The target was deoxyribose-phosphate aldolase from the Terrabacteria group.

Target sequence: MIDLKTMSVERFAKVFDMAILAPETQEEAIREGCRQAREYNIAAFYTTPCWTSVVAEALEGSDVKVGAAISFPYGTLTSEMKMAEIDDALKNGATAIDMVINIGALKDGNIDLVKKEIQGQVEKCHNRNALCKTILEIGTLTDKEIAVATRTACECGVDYVKTGTGANILPNEHQLQIMRDYMSDGAKMKFSGIPRQFQLAACLRMIELGVELIGTRSAIQLIDQYKKYLAEKNKE

Starting nanobody, numbered sequentially along the chain: EVQLVESGGGLVQPGRSLTLSCAASGFTVSSEITGWYRQAPGKQRELVAAILRESKEYADSVKGRFTISRDNAKNSIYLQMNSLRPEDTALYYCAALSLPVMKTYWGQGTQVTVSS

The two are predicted to dock like this:
Amino acid sequence: MIDLKTMSVERFAKVFDMAILAPETQEEAIREGCRQAREYNIAAFYTTPCWTSVVAEALEGSDVKVGAAISFPYGTLTSEMKMAEIDDALKNGATAIDMVINIGALKDGNIDLVKKEIQGQVEKCHNRNALCKTILEIGTLTDKEIAVATRTACECGVDYVKTGTGANILPNEHQLQIMRDYMSDGAKMKFSGIPRQFQLAACLRMIELGVELIGTRSAIQLIDQYKKYLAEKNKE
Amino acid sequence: EVQLVESGGGLVQPGRSLTLSCAASGFTVSSEITGWYRQAPGKQRELVAAILRESKEYADSVKGRFTISRDNAKNSIYLQMNSLRPEDTALYYCAALSLPVMKTYWGQGTQVTVSS
């Protein structure tokens, strides 16, 4: 749990998983994003698996995690192909794995399939000392479905439960609070889907609610804004 | 539904002050993120000030001159604008981000013109 009263700029930077996930992304954008991620010392830099080795190279020697988005954003690869995608990303240097669950299977009540995929993710990640983050896409789920999915992920031993992809129906605070209520002590929360307006205030609110990682493409701008915010707050 | 109604804009001379008001209905200002944006002619809409609970945020260009405040009893927010400059000339919008529904609501705007 982050203490907002004492959070330094450096600690705030470690809240951010910066992402470049657009399908038209070119290598130049990946390398520039990594340069910025290293400069600001954020938590992780995320991309799609075809760029994982480029990110691993660009972040060599830093403590910024190499993030890979798996079955992203739909979660609709077969279980076999999700596991293969994870193996490939880890082989190419990923140190953090975000996998989207099979949302339809969850809605059908096929919890055994959802659980088996998360267990596979956890096993592969932890065998390589990589962070395991499971995306529930809670913006598409009912309260009951959020509760079940959150409990399932936590029982499997994930490091983070992540609200959504940012690509579909965005999560709201009510849905986040349901997820929070069903978290176990062994897992932490990651939030994506900060709206365009009032982004700094929204980030601070998410942290207040117990979010420990925020996925956004605006990490650099937000860290700069927080630095200025702190400078003014300390004068008061 | 949710409504935000701004008032207090006008024509003022440089160095003078104005207070903008925003009356909210359909939600409670004390529990949401609220604030002010402005748009000068030919410019993008930019954040001026925001308030969440006790925390306040200001754009660099207005720090030390503008103050945002909230009156929970009147369900209203205010922007006190001191030492106004011609660069402050803009259409000022009250805005609220409702996190329960993850939606931003806007007022229609009030014009502030600072001219010598």

All structures and binding outcomes here were computed, and none was measured.

## Variant 1: L99F

The L99F variant was predicted to be an impaired binder. In the parent, CDR3 residue Leu99 lay against target Glu173, Arg205 and Met206 and made a backbone-to-backbone hydrogen bond with Glu173. Phe99 kept those neighbours and added target Ala202, but lost the hydrogen bond. In this parent, fitting the ring may have displaced the loop backbone.

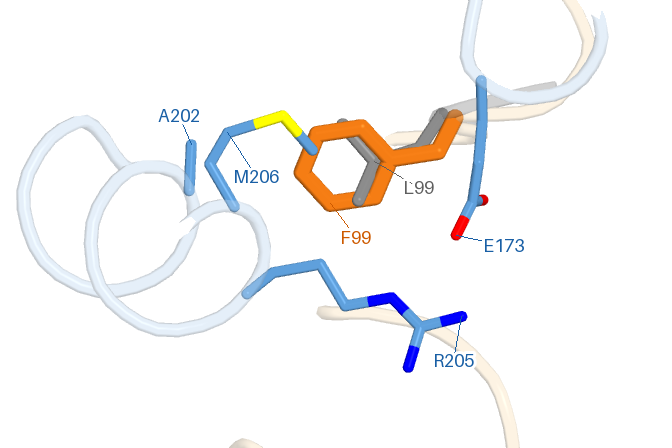
L99F, with the old side chain in gray, the new one in orange and target Glu173, Ala202, Arg205 and Met206 in blue. These views use one predicted model apiece and draw its polar contacts as dashes; the text goes by what most predictions agree on, which may be fewer bonds.

## Variant 2: L97H and L99Q

With L97H and L99Q together, predicted affinity was severely compromised. The parent's Leu97 rested on target Pro195 and Phe198, and its Leu99 on target Glu173, Arg205 and Met206. The variant could not be placed reliably on the target. Polar side chains probably suited this largely nonpolar patch poorly, though the two mutations' effects could not be separated.

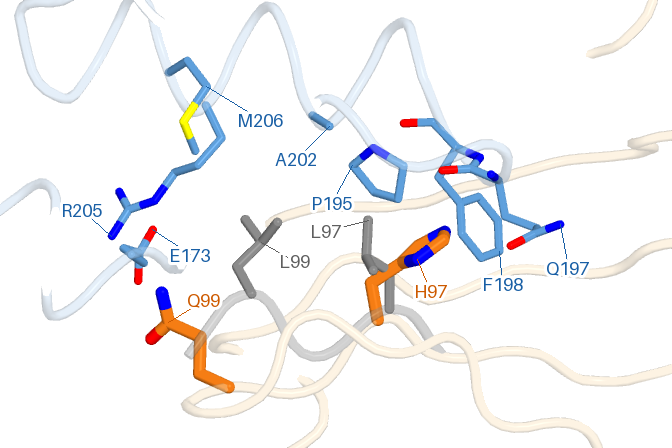
L97H and L99Q laid onto the parent's pose, near target Glu173, Pro195, Phe198, Arg205 and Met206.

## Variant 3: I33L

The I33L variant was expected to bind far worse than the parent. Ile33 in CDR1 sat against target Phe198, Ala201 and Ala202, whereas leucine gave no dependable binding pose. The two side chains match in size and are both hydrophobic, so the fit probably depended on the shape given by isoleucine's branch next to the backbone.

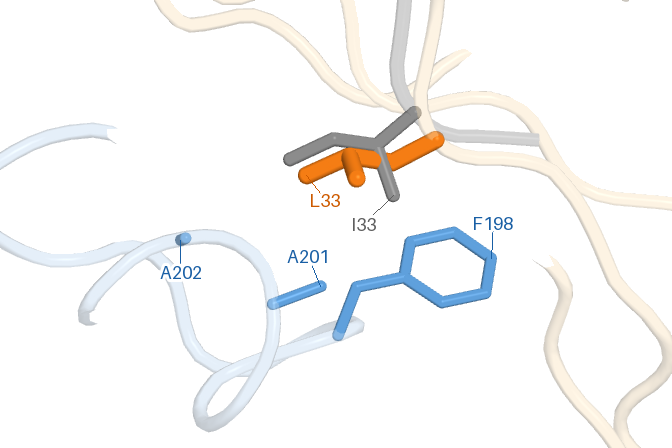
I33L beside target Phe198, Ala201 and Ala202.

## Variant 4: R53F and V101Q

The variant carrying R53F and V101Q showed much poorer predicted binding. In the parent, Arg53 of CDR2 formed a salt bridge with target Glu208 while lying near the like-charged target Arg205, and Val101 of CDR3 only grazed target Asn172. The modelled complex was too uncertain to show what either new side chain did.

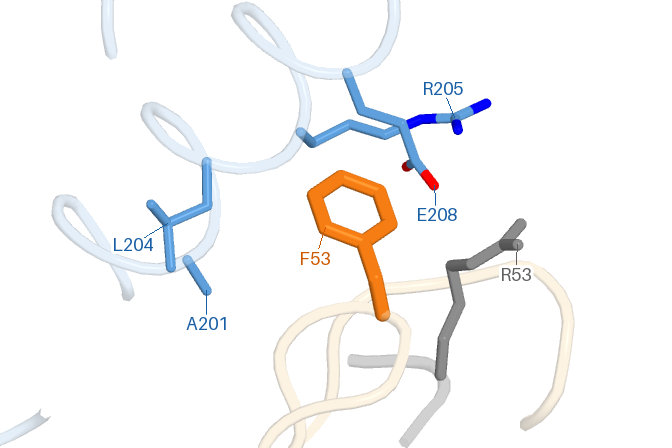
R53F laid onto the parent's pose, near target Ala201, Leu204, Arg205 and Glu208.

## Variant 5: R53Q and V101Q

R53Q with V101Q moved predicted binding downward. Binder Gln53 only brushed target Glu208, binder Gln101 stayed marginal at target Asn172, and the binder's Asp60 stopped packing against target Lys228. Neither mutation could be blamed alone. The drop was smaller than in variant 4, which differed only at position 53, suggesting that this charged neighbourhood tolerated glutamine better than phenylalanine.

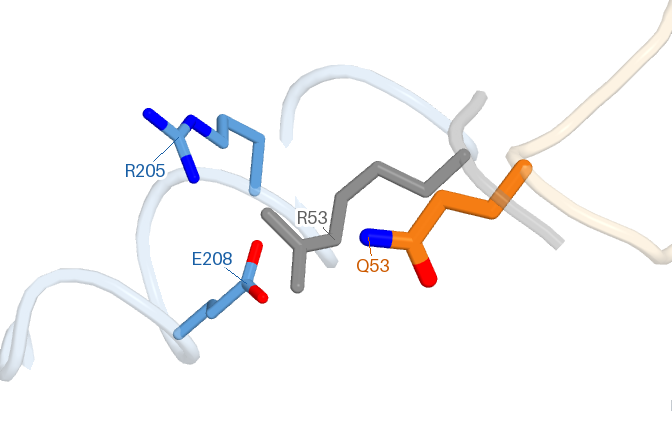
R53Q beside target Arg205 and Glu208.

## Variant 6: A50I

For A50I, the computed verdict was a greatly impaired binder. Ala50 in CDR2 was one of several binder residues surrounding target Phe198, along with Ile33, Tyr37, Leu47, Ala95 and Leu97. With isoleucine there, no convincing complex emerged. The larger side chain probably took up space needed by the target's ring.

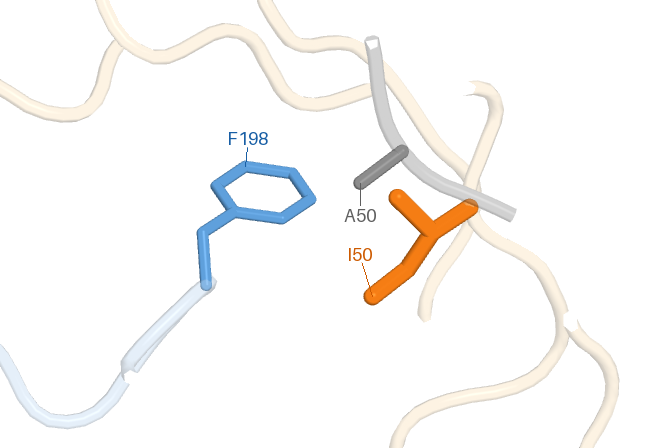
A50I beside target Phe198.

## Variant 7: A96I

Predicted affinity for A96I was essentially unaltered, and the mutation was not carried forward. Alanine and isoleucine at this CDR3 position both made only glancing contact with target Phe198. The extra bulk apparently fell outside the tightly packed part of the interface.

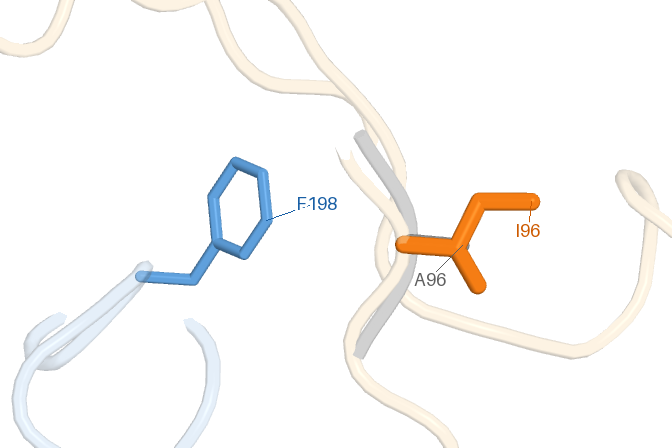
A96I near target Phe198.

## Variant 8: R53G

The R53G variant was expected to bind about as well as the parent, which was retained. Glycine made no consistent target contact, giving up the salt bridge to target Glu208 but also removing a positive charge near target Arg205. Elsewhere, binder Pro100 gained a backbone hydrogen bond with target Glu173, and binder Met102 reached target Phe191 and Met206. These gains and losses may have cancelled out.

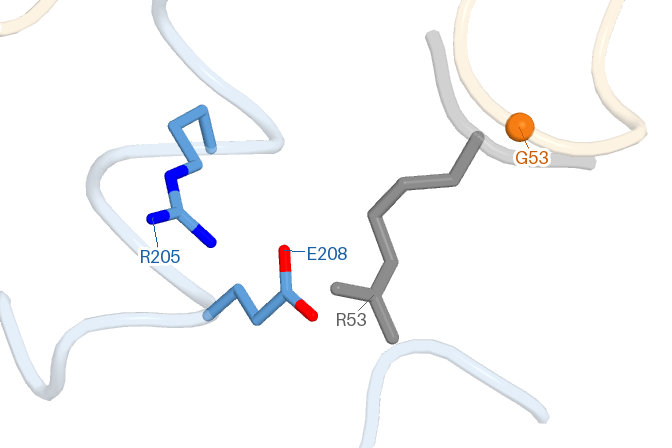
R53G near target Arg205 and Glu208.

## Variant 9: T104S

The T104S variant showed poorer predicted binding. Thr104 in CDR3 both hydrogen-bonded to target Gln197 and packed against it, while the serine variant had no trustworthy pose. Serine keeps the hydroxyl but lacks the methyl group, which may have supplied packing or oriented the hydrogen bond.

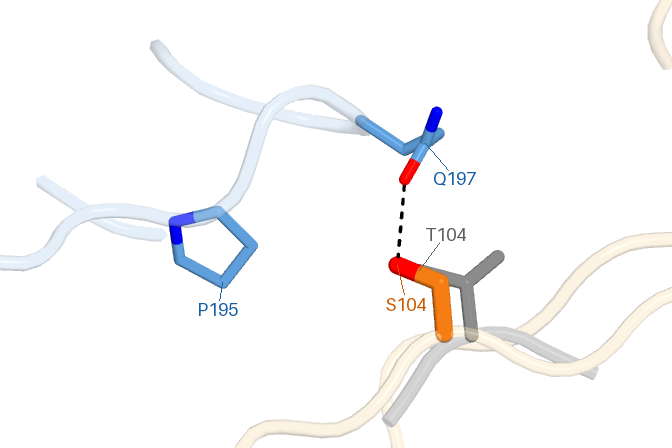
T104S beside target Pro195 and Gln197.

## Variant 10: E57L

E57L shifted predicted binding upward, and this variant became the parent. Glu57 in CDR2 had packed only against target Leu200, whereas Leu57 also reached target Ala201 and Tyr229. Binder Met102 gained a contact with target Leu170 as well. Leucine probably suited this nonpolar surface better than a carboxylate, which is costly to shield from water.

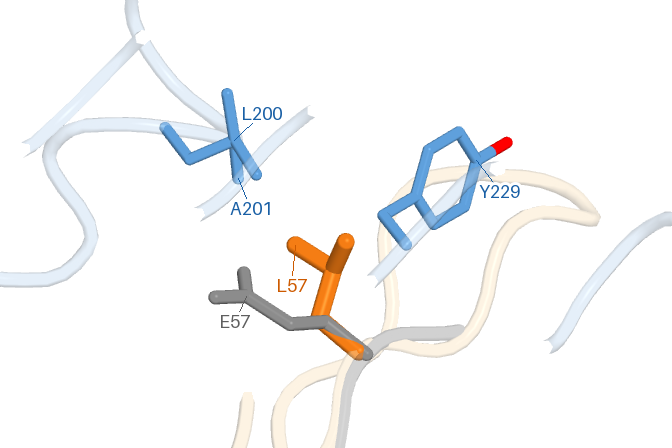
E57L beside target Leu200, Ala201 and Tyr229.

## Variant 11: I33W and A50V

Adding I33W and A50V to the E57L parent gave a binder predicted to be badly impaired. The parent's Ile33 touched target Phe198 and Ala201, and its Ala50 met the same phenylalanine. No reliable pose was found for the variant. Both mutations added bulk around that ring, so crowding was a likely cause, though their separate shares were unknown.

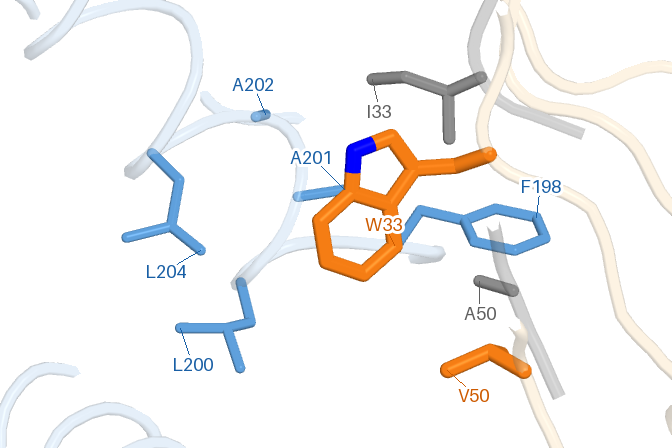
I33W and A50V with target Phe198, Leu200, Ala201, Ala202 and Leu204.

## Variant 12: L97T

With L97T, computed affinity was heavily compromised. Binder Leu97 had covered target Pro195 and Phe198, and with threonine the binder's placement became uncertain. A shorter, more polar side chain probably could not maintain the hydrophobic packing against those two rings, a reading that also fitted variant 2.

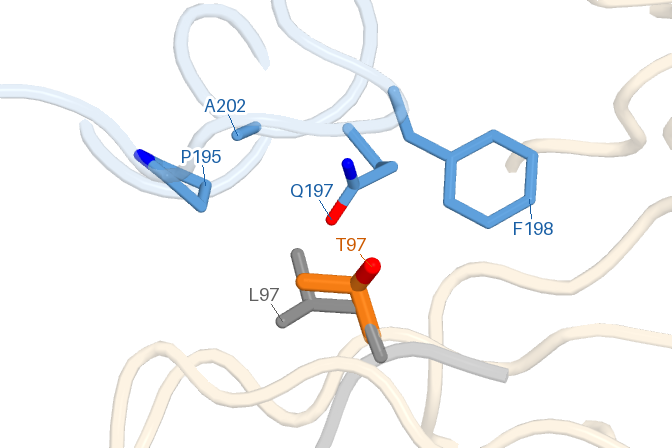
L97T beside target Pro195, Gln197, Phe198 and Ala202.

## Variant 13: K56I

The K56I variant was expected to bind worse than the parent. Lysine and isoleucine at this CDR2 position both scarcely reached target Tyr229, so direct contacts did not explain the result. Binder Leu57 lost its contact with target Ala201 and binder Met102 lost target Leu170, suggesting an indirect effect on how the binder sat.

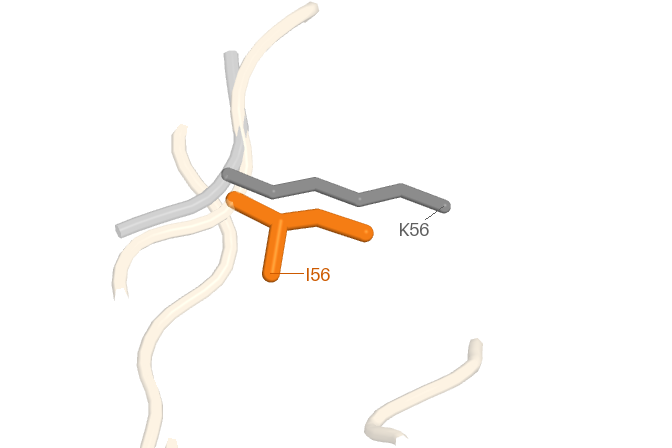
K56I, with no target residue close enough to be drawn.

## Variant 14: S55I

The S55I variant showed much better predicted binding and became the parent, now carrying both S55I and E57L. Ser55 in CDR2 had touched target Tyr229 and hydrogen-bonded to it. Ile55 gave up that bond but packed against both Tyr229 and target Leu204. Binder Leu52 also gained contact with Leu204, and binder Ile33 with target Ala202. A broader hydrophobic patch seemed to be worth more than the hydrogen bond.

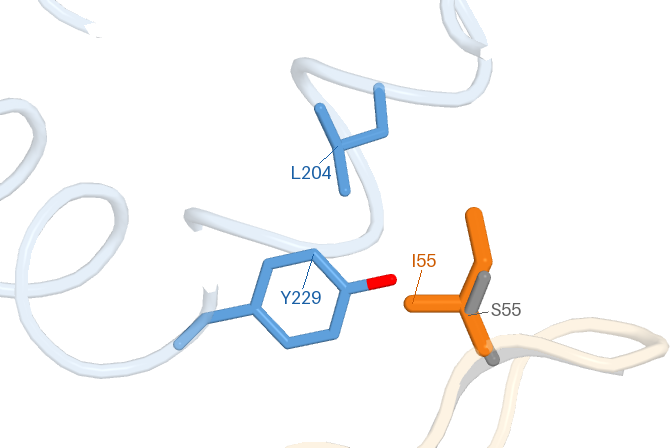
S55I beside target Leu204 and Tyr229.

## Variant 15: T104N

T104N sent predicted binding downward. Binder Asn104 still lay against target Gln197 but lacked the hydrogen bond that threonine had made. Taken with T104S, this suggested that polarity alone was insufficient, and that the position favored threonine's combination of a well-placed hydroxyl and a methyl group.

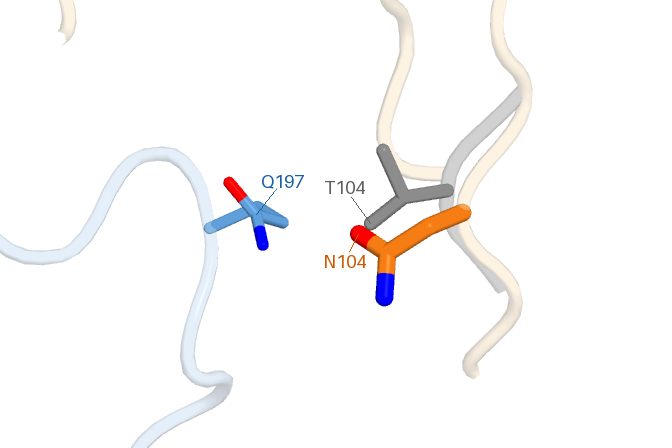
T104N beside target Gln197.

## Variant 16: L99F and P100R

For L99F with P100R, the computed verdict was an improved binder, and both mutations were kept. The parent's Leu99 packed against target Glu173, Pro195 and Arg205. Phe99 instead lay against target Ala202, Arg205, Met206 and Leu209, and it preserved the backbone hydrogen bond to Glu173 that was lost in variant 1. Binder Arg100, like the proline before it, only skimmed target Asn172 and Glu173.

Elsewhere, binder Ile33 gained target Arg205, binder Met102 exchanged target Pro195 for Pro171, and binder Asp60 lost its packing against target Lys228 but kept their salt bridge. Removing the proline may have let the loop accommodate the ring. However, P100R was never tried alone and the parent had changed since variant 1, so neither mutation could take the credit.

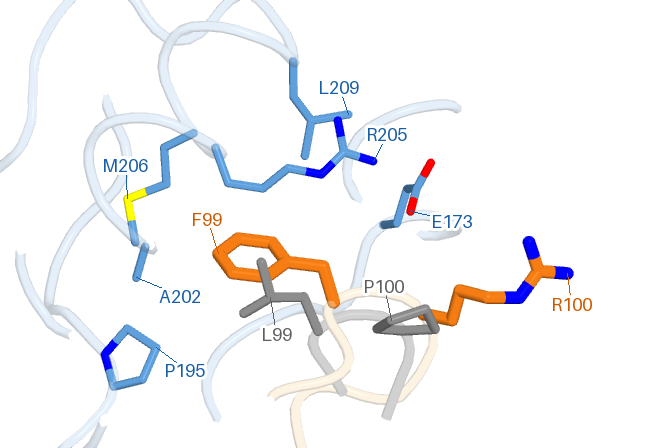
L99F and P100R with target Glu173, Pro195, Ala202, Arg205, Met206 and Leu209.

## The best design

The best design carried S55I, E57L, L99F and P100R. It was predicted to bind far better than the starting nanobody, and its interface was modelled with confidence.

Final sequence: EVQLVESGGGLVQPGRSLTLSCAASGFTVSSEITGWYRQAPGKQRELVAAILREIKLYADSVKGRFTISRDNAKNSIYLQMNSLRPEDTALYYCAALSFRVMKTYWGQGTQVTVSS

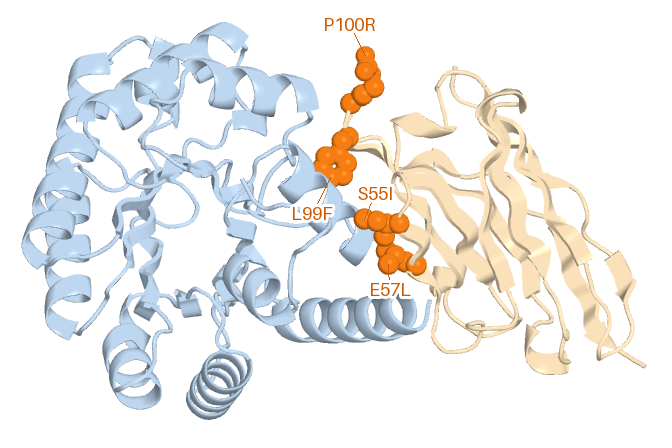
The whole final complex, with the target in pale blue, the binder in pale orange and the side chains that differ from the start as orange spheres.

## What this target wants from a binder

The predictions favored a close-fitting hydrophobic pocket for target Phe198, built from binder Ile33, Tyr37, Leu47, Ala50, Ala95 and Leu97. Isoleucine at 33, a small alanine at 50 and leucine at 97 were preferred over every replacement tried. Next to this pocket, target Gln197 was held by binder Tyr37, Thr104 and Trp106, with threonine outperforming both serine and asparagine.

Along the target's helices, the predictions favored aliphatic side chains at binder positions 55 and 57, covering target Leu200, Ala201, Leu204 and Tyr229. At binder position 99 they favored a hydrophobic residue that kept the backbone hydrogen bond to target Glu173, and phenylalanine came out ahead only alongside binder Arg100 in the later parent. The salt bridge from binder Arg53 appeared dispensable.

The changes to avoid, by these predictions, were added bulk or altered branching in the pocket around target Phe198, polar residues at binder position 97, and loss of the binder's Thr104. Mutations with little direct contact were not automatically harmless, as K56I showed.